# Nanobody design against a bacterial AP2/ERF domain-containing protein

The target is a bacterial AP2/ERF domain-containing protein, or possibly one domain of it.

Target sequence: MAYRLKYRTKDRSTDYFFSFEQKGREWRAYIEWQPSYNNRATDAHSTHRRSDGNRKYVCWNHPLKSLEEAKKVAALWADNTQKYIRTGQKF

Starting nanobody, numbered sequentially along the chain: QVQLQESGGGLVEAGGSLRLSCLGSGLTSTIKSYGWFRQAPGKEREFVASIERSGGSTNYADSVKGRFTISRDNAKNTVYLQMSSLKPEDTAVYYCAGDLSSGKLVWGQGTQVTVSS

Every structure and outcome here expresses how a predictive model sees the interface, and none comes from a laboratory measurement.

## The CDR3 and CDR1 loops

The starting nanobody serves as the current lead, and its CDR3 mutation K104->L ranks lower. The lysine only grazes the target's S13, and with leucine the complex cannot be placed reliably. So faint a contact does little to explain the loss.

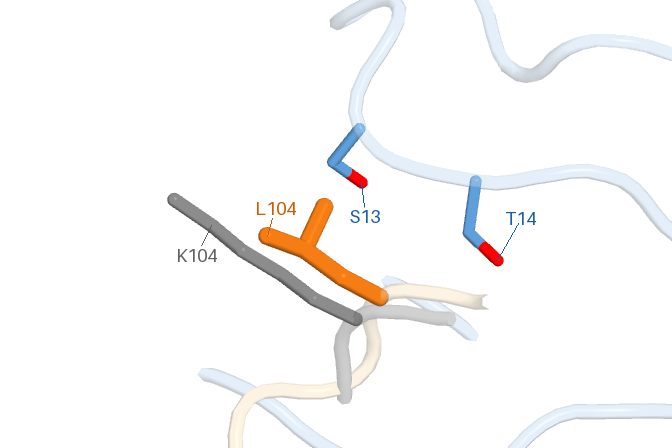
K104->L near the target's S13 and T14, with the old side chain gray, the new one orange and target residues blue. These views use one predicted model apiece and draw its polar contacts as dashes; only those that persist from model to model count as bonds in the text.

In CDR1, S33->Y is disfavored by the calculation. The binder's serine lies at the fringe of the target's W33, while the tyrosine design has no dependable binding geometry. Aromatic rings can stack against tryptophan, but this position may lack the room.

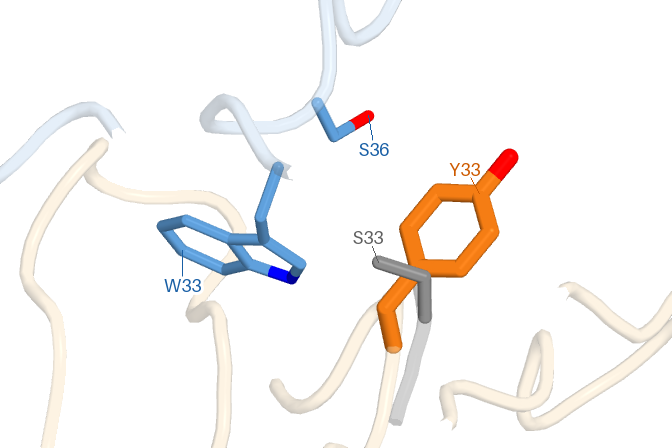
S33->Y with the target's W33 and S36.

S101->E, in CDR3, scores below the current lead. The serine hydrogen-bonds to the target's N38 through its backbone, which glutamate could also do in principle. Yet the modelled arrangement becomes uncertain, perhaps because the side chain affects how the loop presents that backbone.

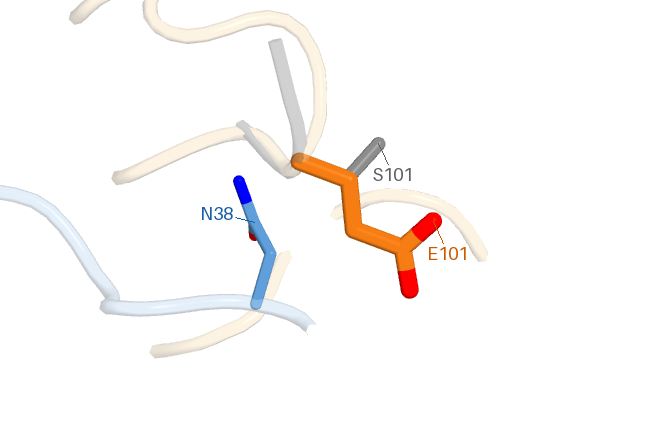
S101->E laid onto the earlier design's pose, with the target's N38.

## Around the target's W33

The CDR1 mutation G35->T is expected to reduce affinity. Glycine makes only marginal contact with the target's W33, and the threonine design has no trustworthy placement. A branch so close to the backbone may be hard to accommodate here.

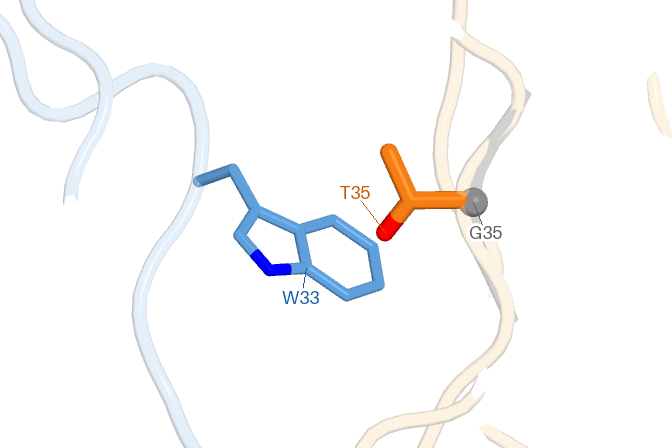
G35->T laid onto the earlier design's pose, with the target's W33.

At the same position, G35->N ranks about level with the current lead, which stays unchanged. Unlike glycine, asparagine both rests against the target's W33 and hydrogen-bonds to it. Elsewhere, the binder's F47 loses contact with the target's E32, while the binder's D62 and K65 no longer lie near the like-charged target residues E21 and R55. These shifts bring no clear net benefit.

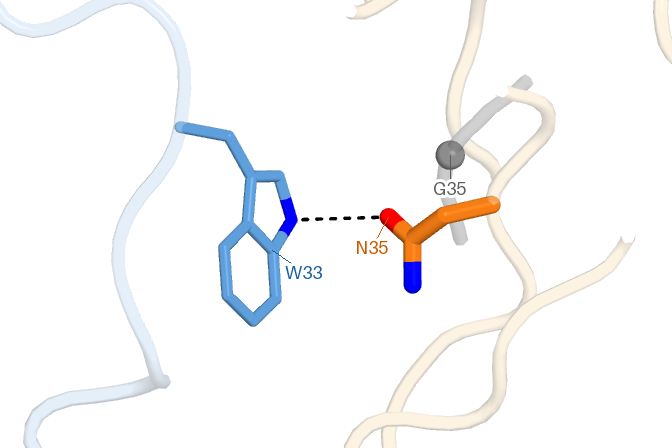
G35->N with the target's W33.

D99->K, in CDR3, ranks lower. The aspartate lies against the target's W33 and P35 and hydrogen-bonds to the backbone of its S36. With lysine, the model cannot settle on an interface. A long, positive side chain plausibly fits poorly in these close quarters.

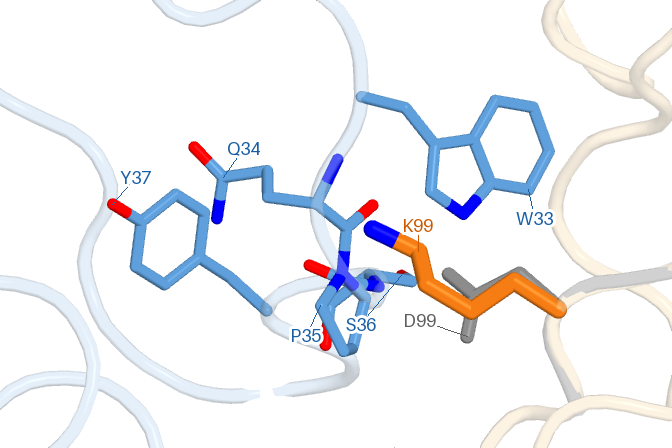
D99->K laid onto the earlier design's pose, with the target's W33, Q34, P35, S36 and Y37.

Back in CDR1, the calculation disfavors G35->L. Glycine's light contact with the target's W33 gives way to an unreliable complex. Leucine is close to asparagine in size but cannot hydrogen-bond through its side chain, which suggests that polarity matters as well as volume.

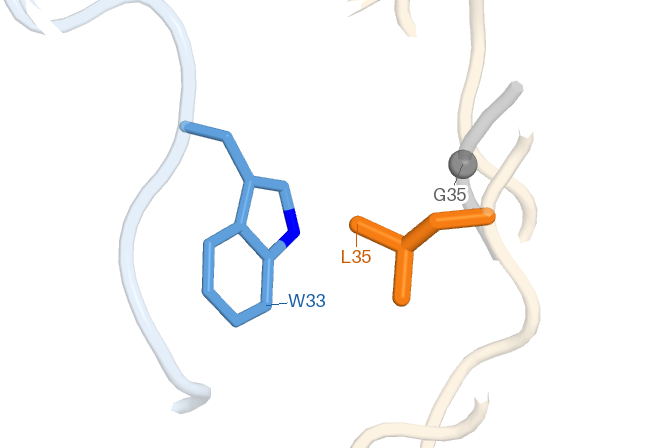
G35->L with the target's W33.

The CDR2 mutation S50->G scores below the current lead. Serine sits against the target's W33, and without its side chain the predicted binding mode is doubtful. Glycine may leave a gap beside the ring or loosen the local backbone.

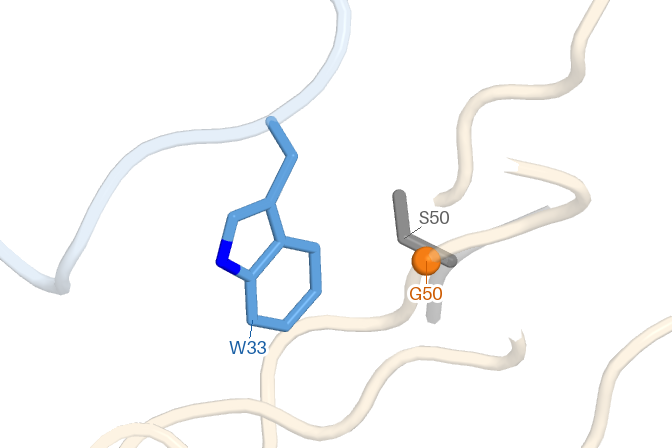
S50->G with the target's W33.

S50->P is also expected to reduce affinity. Proline offers nonpolar surface where serine meets the target's W33, but no convincing complex emerges. It removes both the hydroxyl and the backbone NH, and its rigid ring may distort this part of the nanobody.

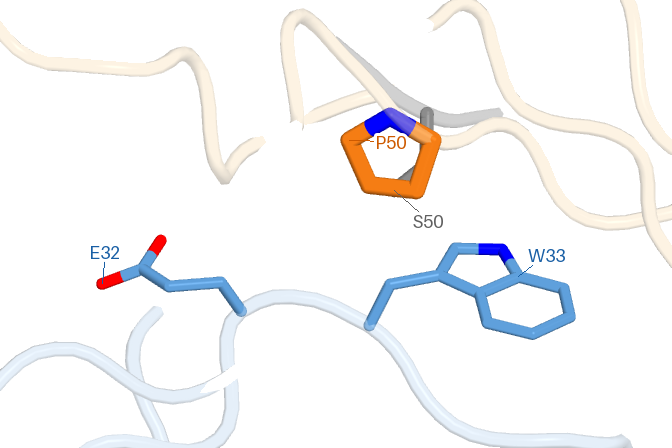
S50->P with the target's E32 and W33.

In CDR3, L105->R ranks below the current lead. Leucine supplies hydrophobic contact with the target's W33, whereas arginine leaves the nanobody's position uncertain. Its length and charge are probably a poor match for this aromatic patch.

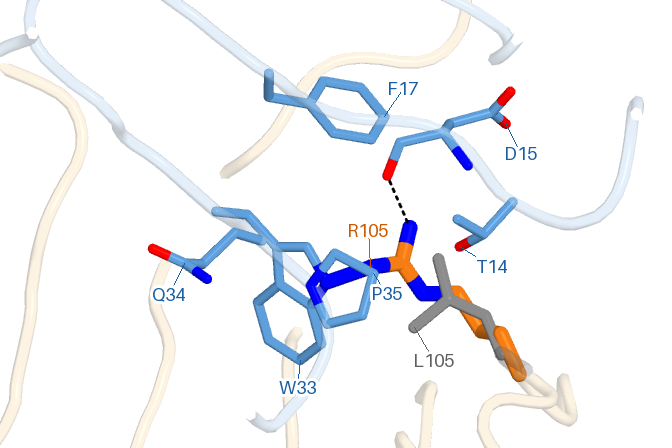
L105->R with the target's T14, D15, F17, W33, Q34 and P35.

G35->Y, in CDR1, is disfavored. Where glycine just reaches the target's W33, a large ring yields no credible interface. With threonine and leucine also scoring lower and asparagine level, the site appears to accept an added side chain only if its shape and polarity both fit.

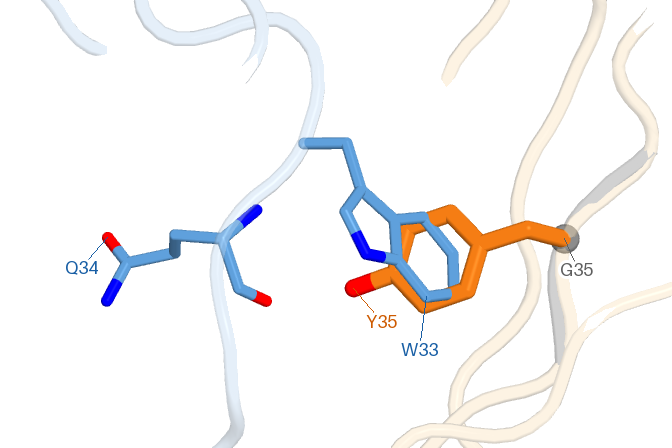
G35->Y laid onto the earlier design's pose, with the target's W33 and Q34.

## CDR3 and the target's loops

The design carrying K104->M scores below the current lead. Methionine is long and flexible like the lysine that skims the target's S13, yet the complex is poorly defined. Both replacements at this position remove a positive charge, so that charge may matter, although the contacts do not show how.

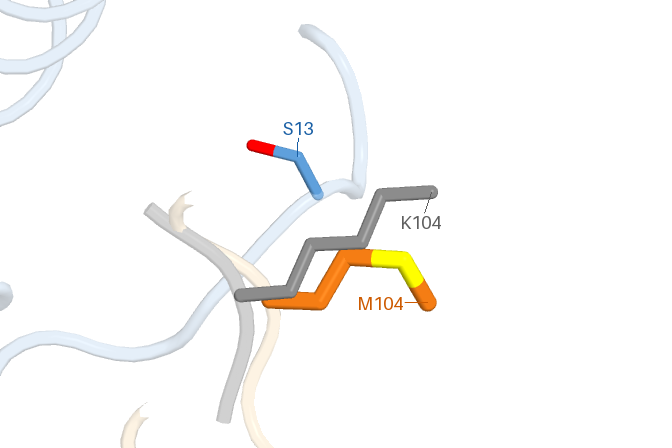
K104->M with the target's S13.

S101->T ranks lower. Threonine keeps the hydroxyl and adds only a methyl group, but the interface containing the backbone hydrogen bond to the target's N38 is no longer predicted with assurance. Together with the glutamate result, this suggests that the loop prefers a small side chain here.

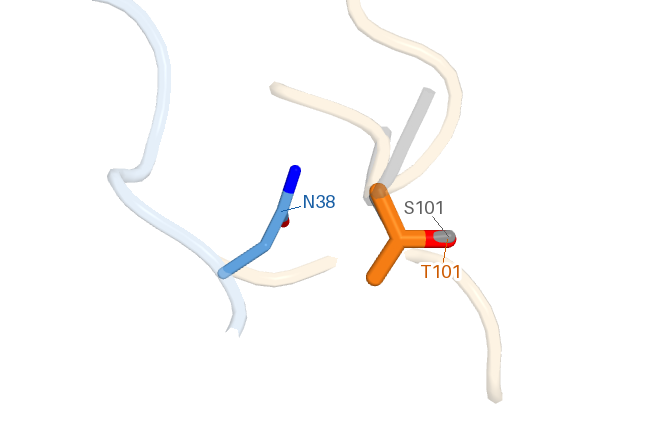
S101->T laid onto the earlier design's pose, with the target's N38.

D99->S scores far above the current lead and takes its place. Serine keeps aspartate's contact with the target's W33 but gives up those with P35 and the S36 backbone. Meanwhile, the binder's S33 gains a hydrogen bond to the target's W33, and the binder's A97 settles against the same residue. Since serine outranks both aspartate and lysine, a small, neutral side chain probably lets the surrounding residues close around the tryptophan.

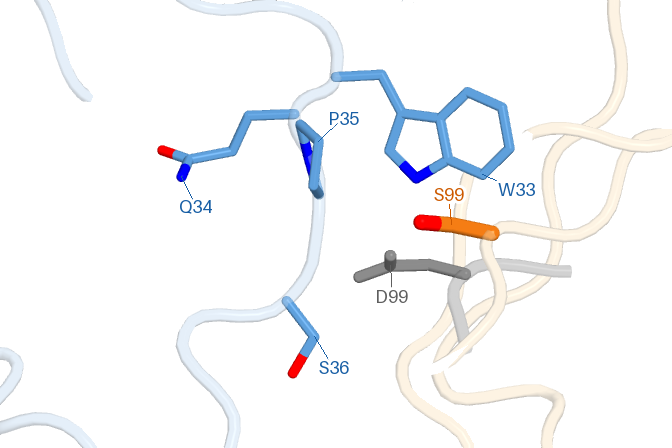
D99->S with the target's W33, Q34, P35 and S36.

## The binder surface facing the target's W33

Made on the current lead with S99, the CDR2 mutation S50->T is expected to reduce affinity. In this background, serine only brushes the target's E32 and W33. Threonine presses more closely on W33, and the binder's S99 gains a hydrogen bond to the target's S36 backbone. However, the binder's S33 loses its hydrogen bond to the target's W33, its F47 loses contact with that ring, and its E46 no longer nestles against the target's R4. A closer fit at one position seems to come at the expense of others.

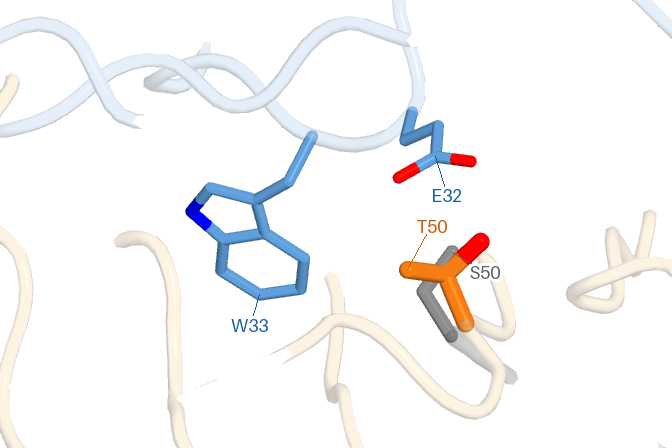
S50->T with the target's E32 and W33.

Y34->L, in CDR1, ranks higher, and this design becomes the current lead, with S99 retained. Both tyrosine and leucine make only glancing contact with the target's W33. The binder's S50 now rests against that tryptophan, while its S33 hydrogen bond and A97 contact with it disappear. These exchanges do not clearly explain the gain, which may come indirectly from how leucine supports CDR1.

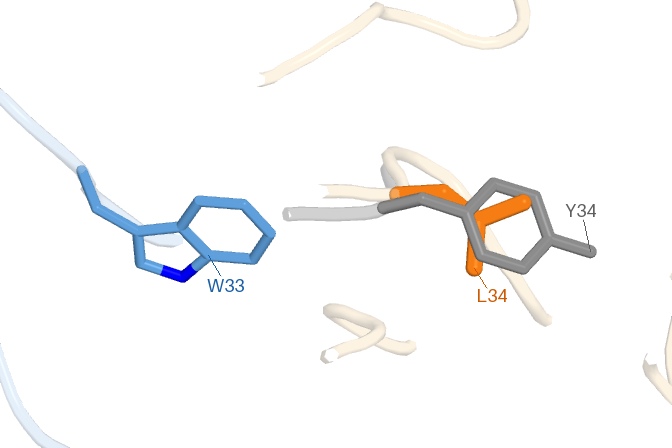
Y34->L with the target's W33.

Added to L34 and S99, the CDR3 mutation L105->V is expected to enhance affinity greatly and is kept. In the current lead, leucine lies across the target's D15, F17 and W33, whereas the shorter valine meets its P35 instead. The binder's A97 returns to the target's W33, and its E44 regains a salt bridge with the target's K6.

There are apparent costs too. The binder's K65 approaches the like-charged target R55, and its D62 loses a salt bridge to that arginine. The binder's N59 loses its hydrogen bond to the target's E32 backbone, and its E46 fits less closely against the target's R4. Given the lower ranking of arginine at position 105, a compact hydrophobic side chain plausibly lets the whole nanobody seat better.

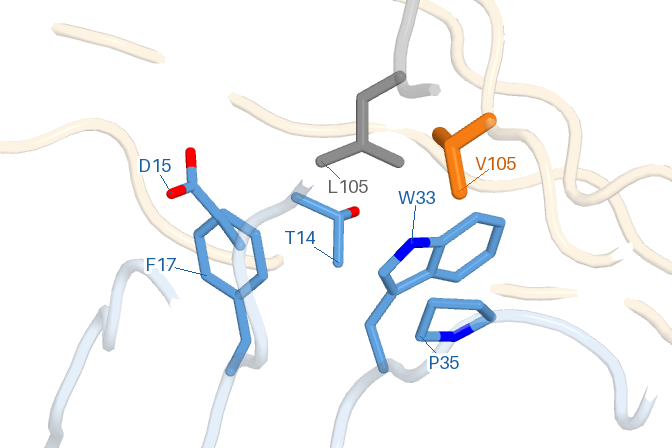
L105->V with the target's T14, D15, F17, W33 and P35.

## What the target wants from a binder

The best design overall combines Y34->L, D99->S and L105->V. It ranks far above the starting nanobody, and its interface is predicted with confidence.

Final sequence: QVQLQESGGGLVEAGGSLRLSCLGSGLTSTIKSLGWFRQAPGKEREFVASIERSGGSTNYADSVKGRFTISRDNAKNTVYLQMSSLKPEDTAVYYCAGSLSSGKVVWGQGTQVTVSS

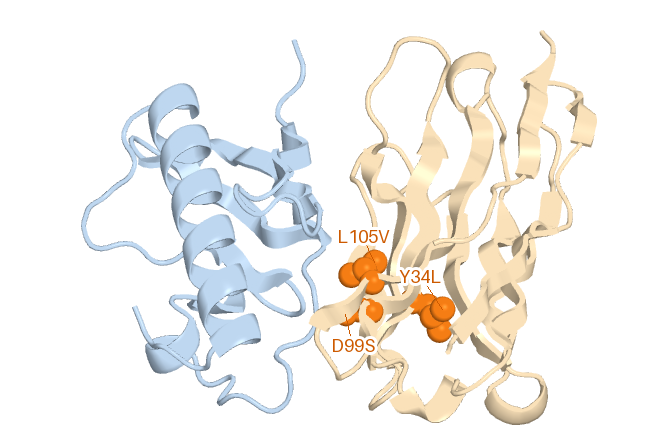
The whole final complex, with the target pale blue, the binder pale orange and side chains that differ from the start as orange spheres.

The predictions favor a close fit around the target's W33, provided by the binder's aromatic F37 and its small S50, A97 and S99. Nearby, the binder's F37 and W107 cover the target's F17, its V105 meets the target's P35, and its F47 lies against the target's E32.

Polar contacts border this core. In the final model, the binder's S99 hydrogen-bonds to the target's S36, including its backbone, and the binder's K32 rests against the same serine. The binder's S101 pairs backbone to backbone with the target's N38. The acidic framework residues E44 and E46 form salt bridges with the target's K6 and R4, although no mutation tests their contribution.

On the binder, the calculations favor a small, neutral residue at 99, a compact hydrophobic one at 105 and leucine over tyrosine at 34. They support keeping serine at 33, 50 and 101, lysine at 104, and glycine or asparagine at 35. They disfavor long, positive side chains at 99 and 105, tyrosine at 33 or 35, and even an extra methyl group at 50 or 101. Near the target's W33, a side chain that leaves its neighbors room appears more valuable than one that simply adds contact.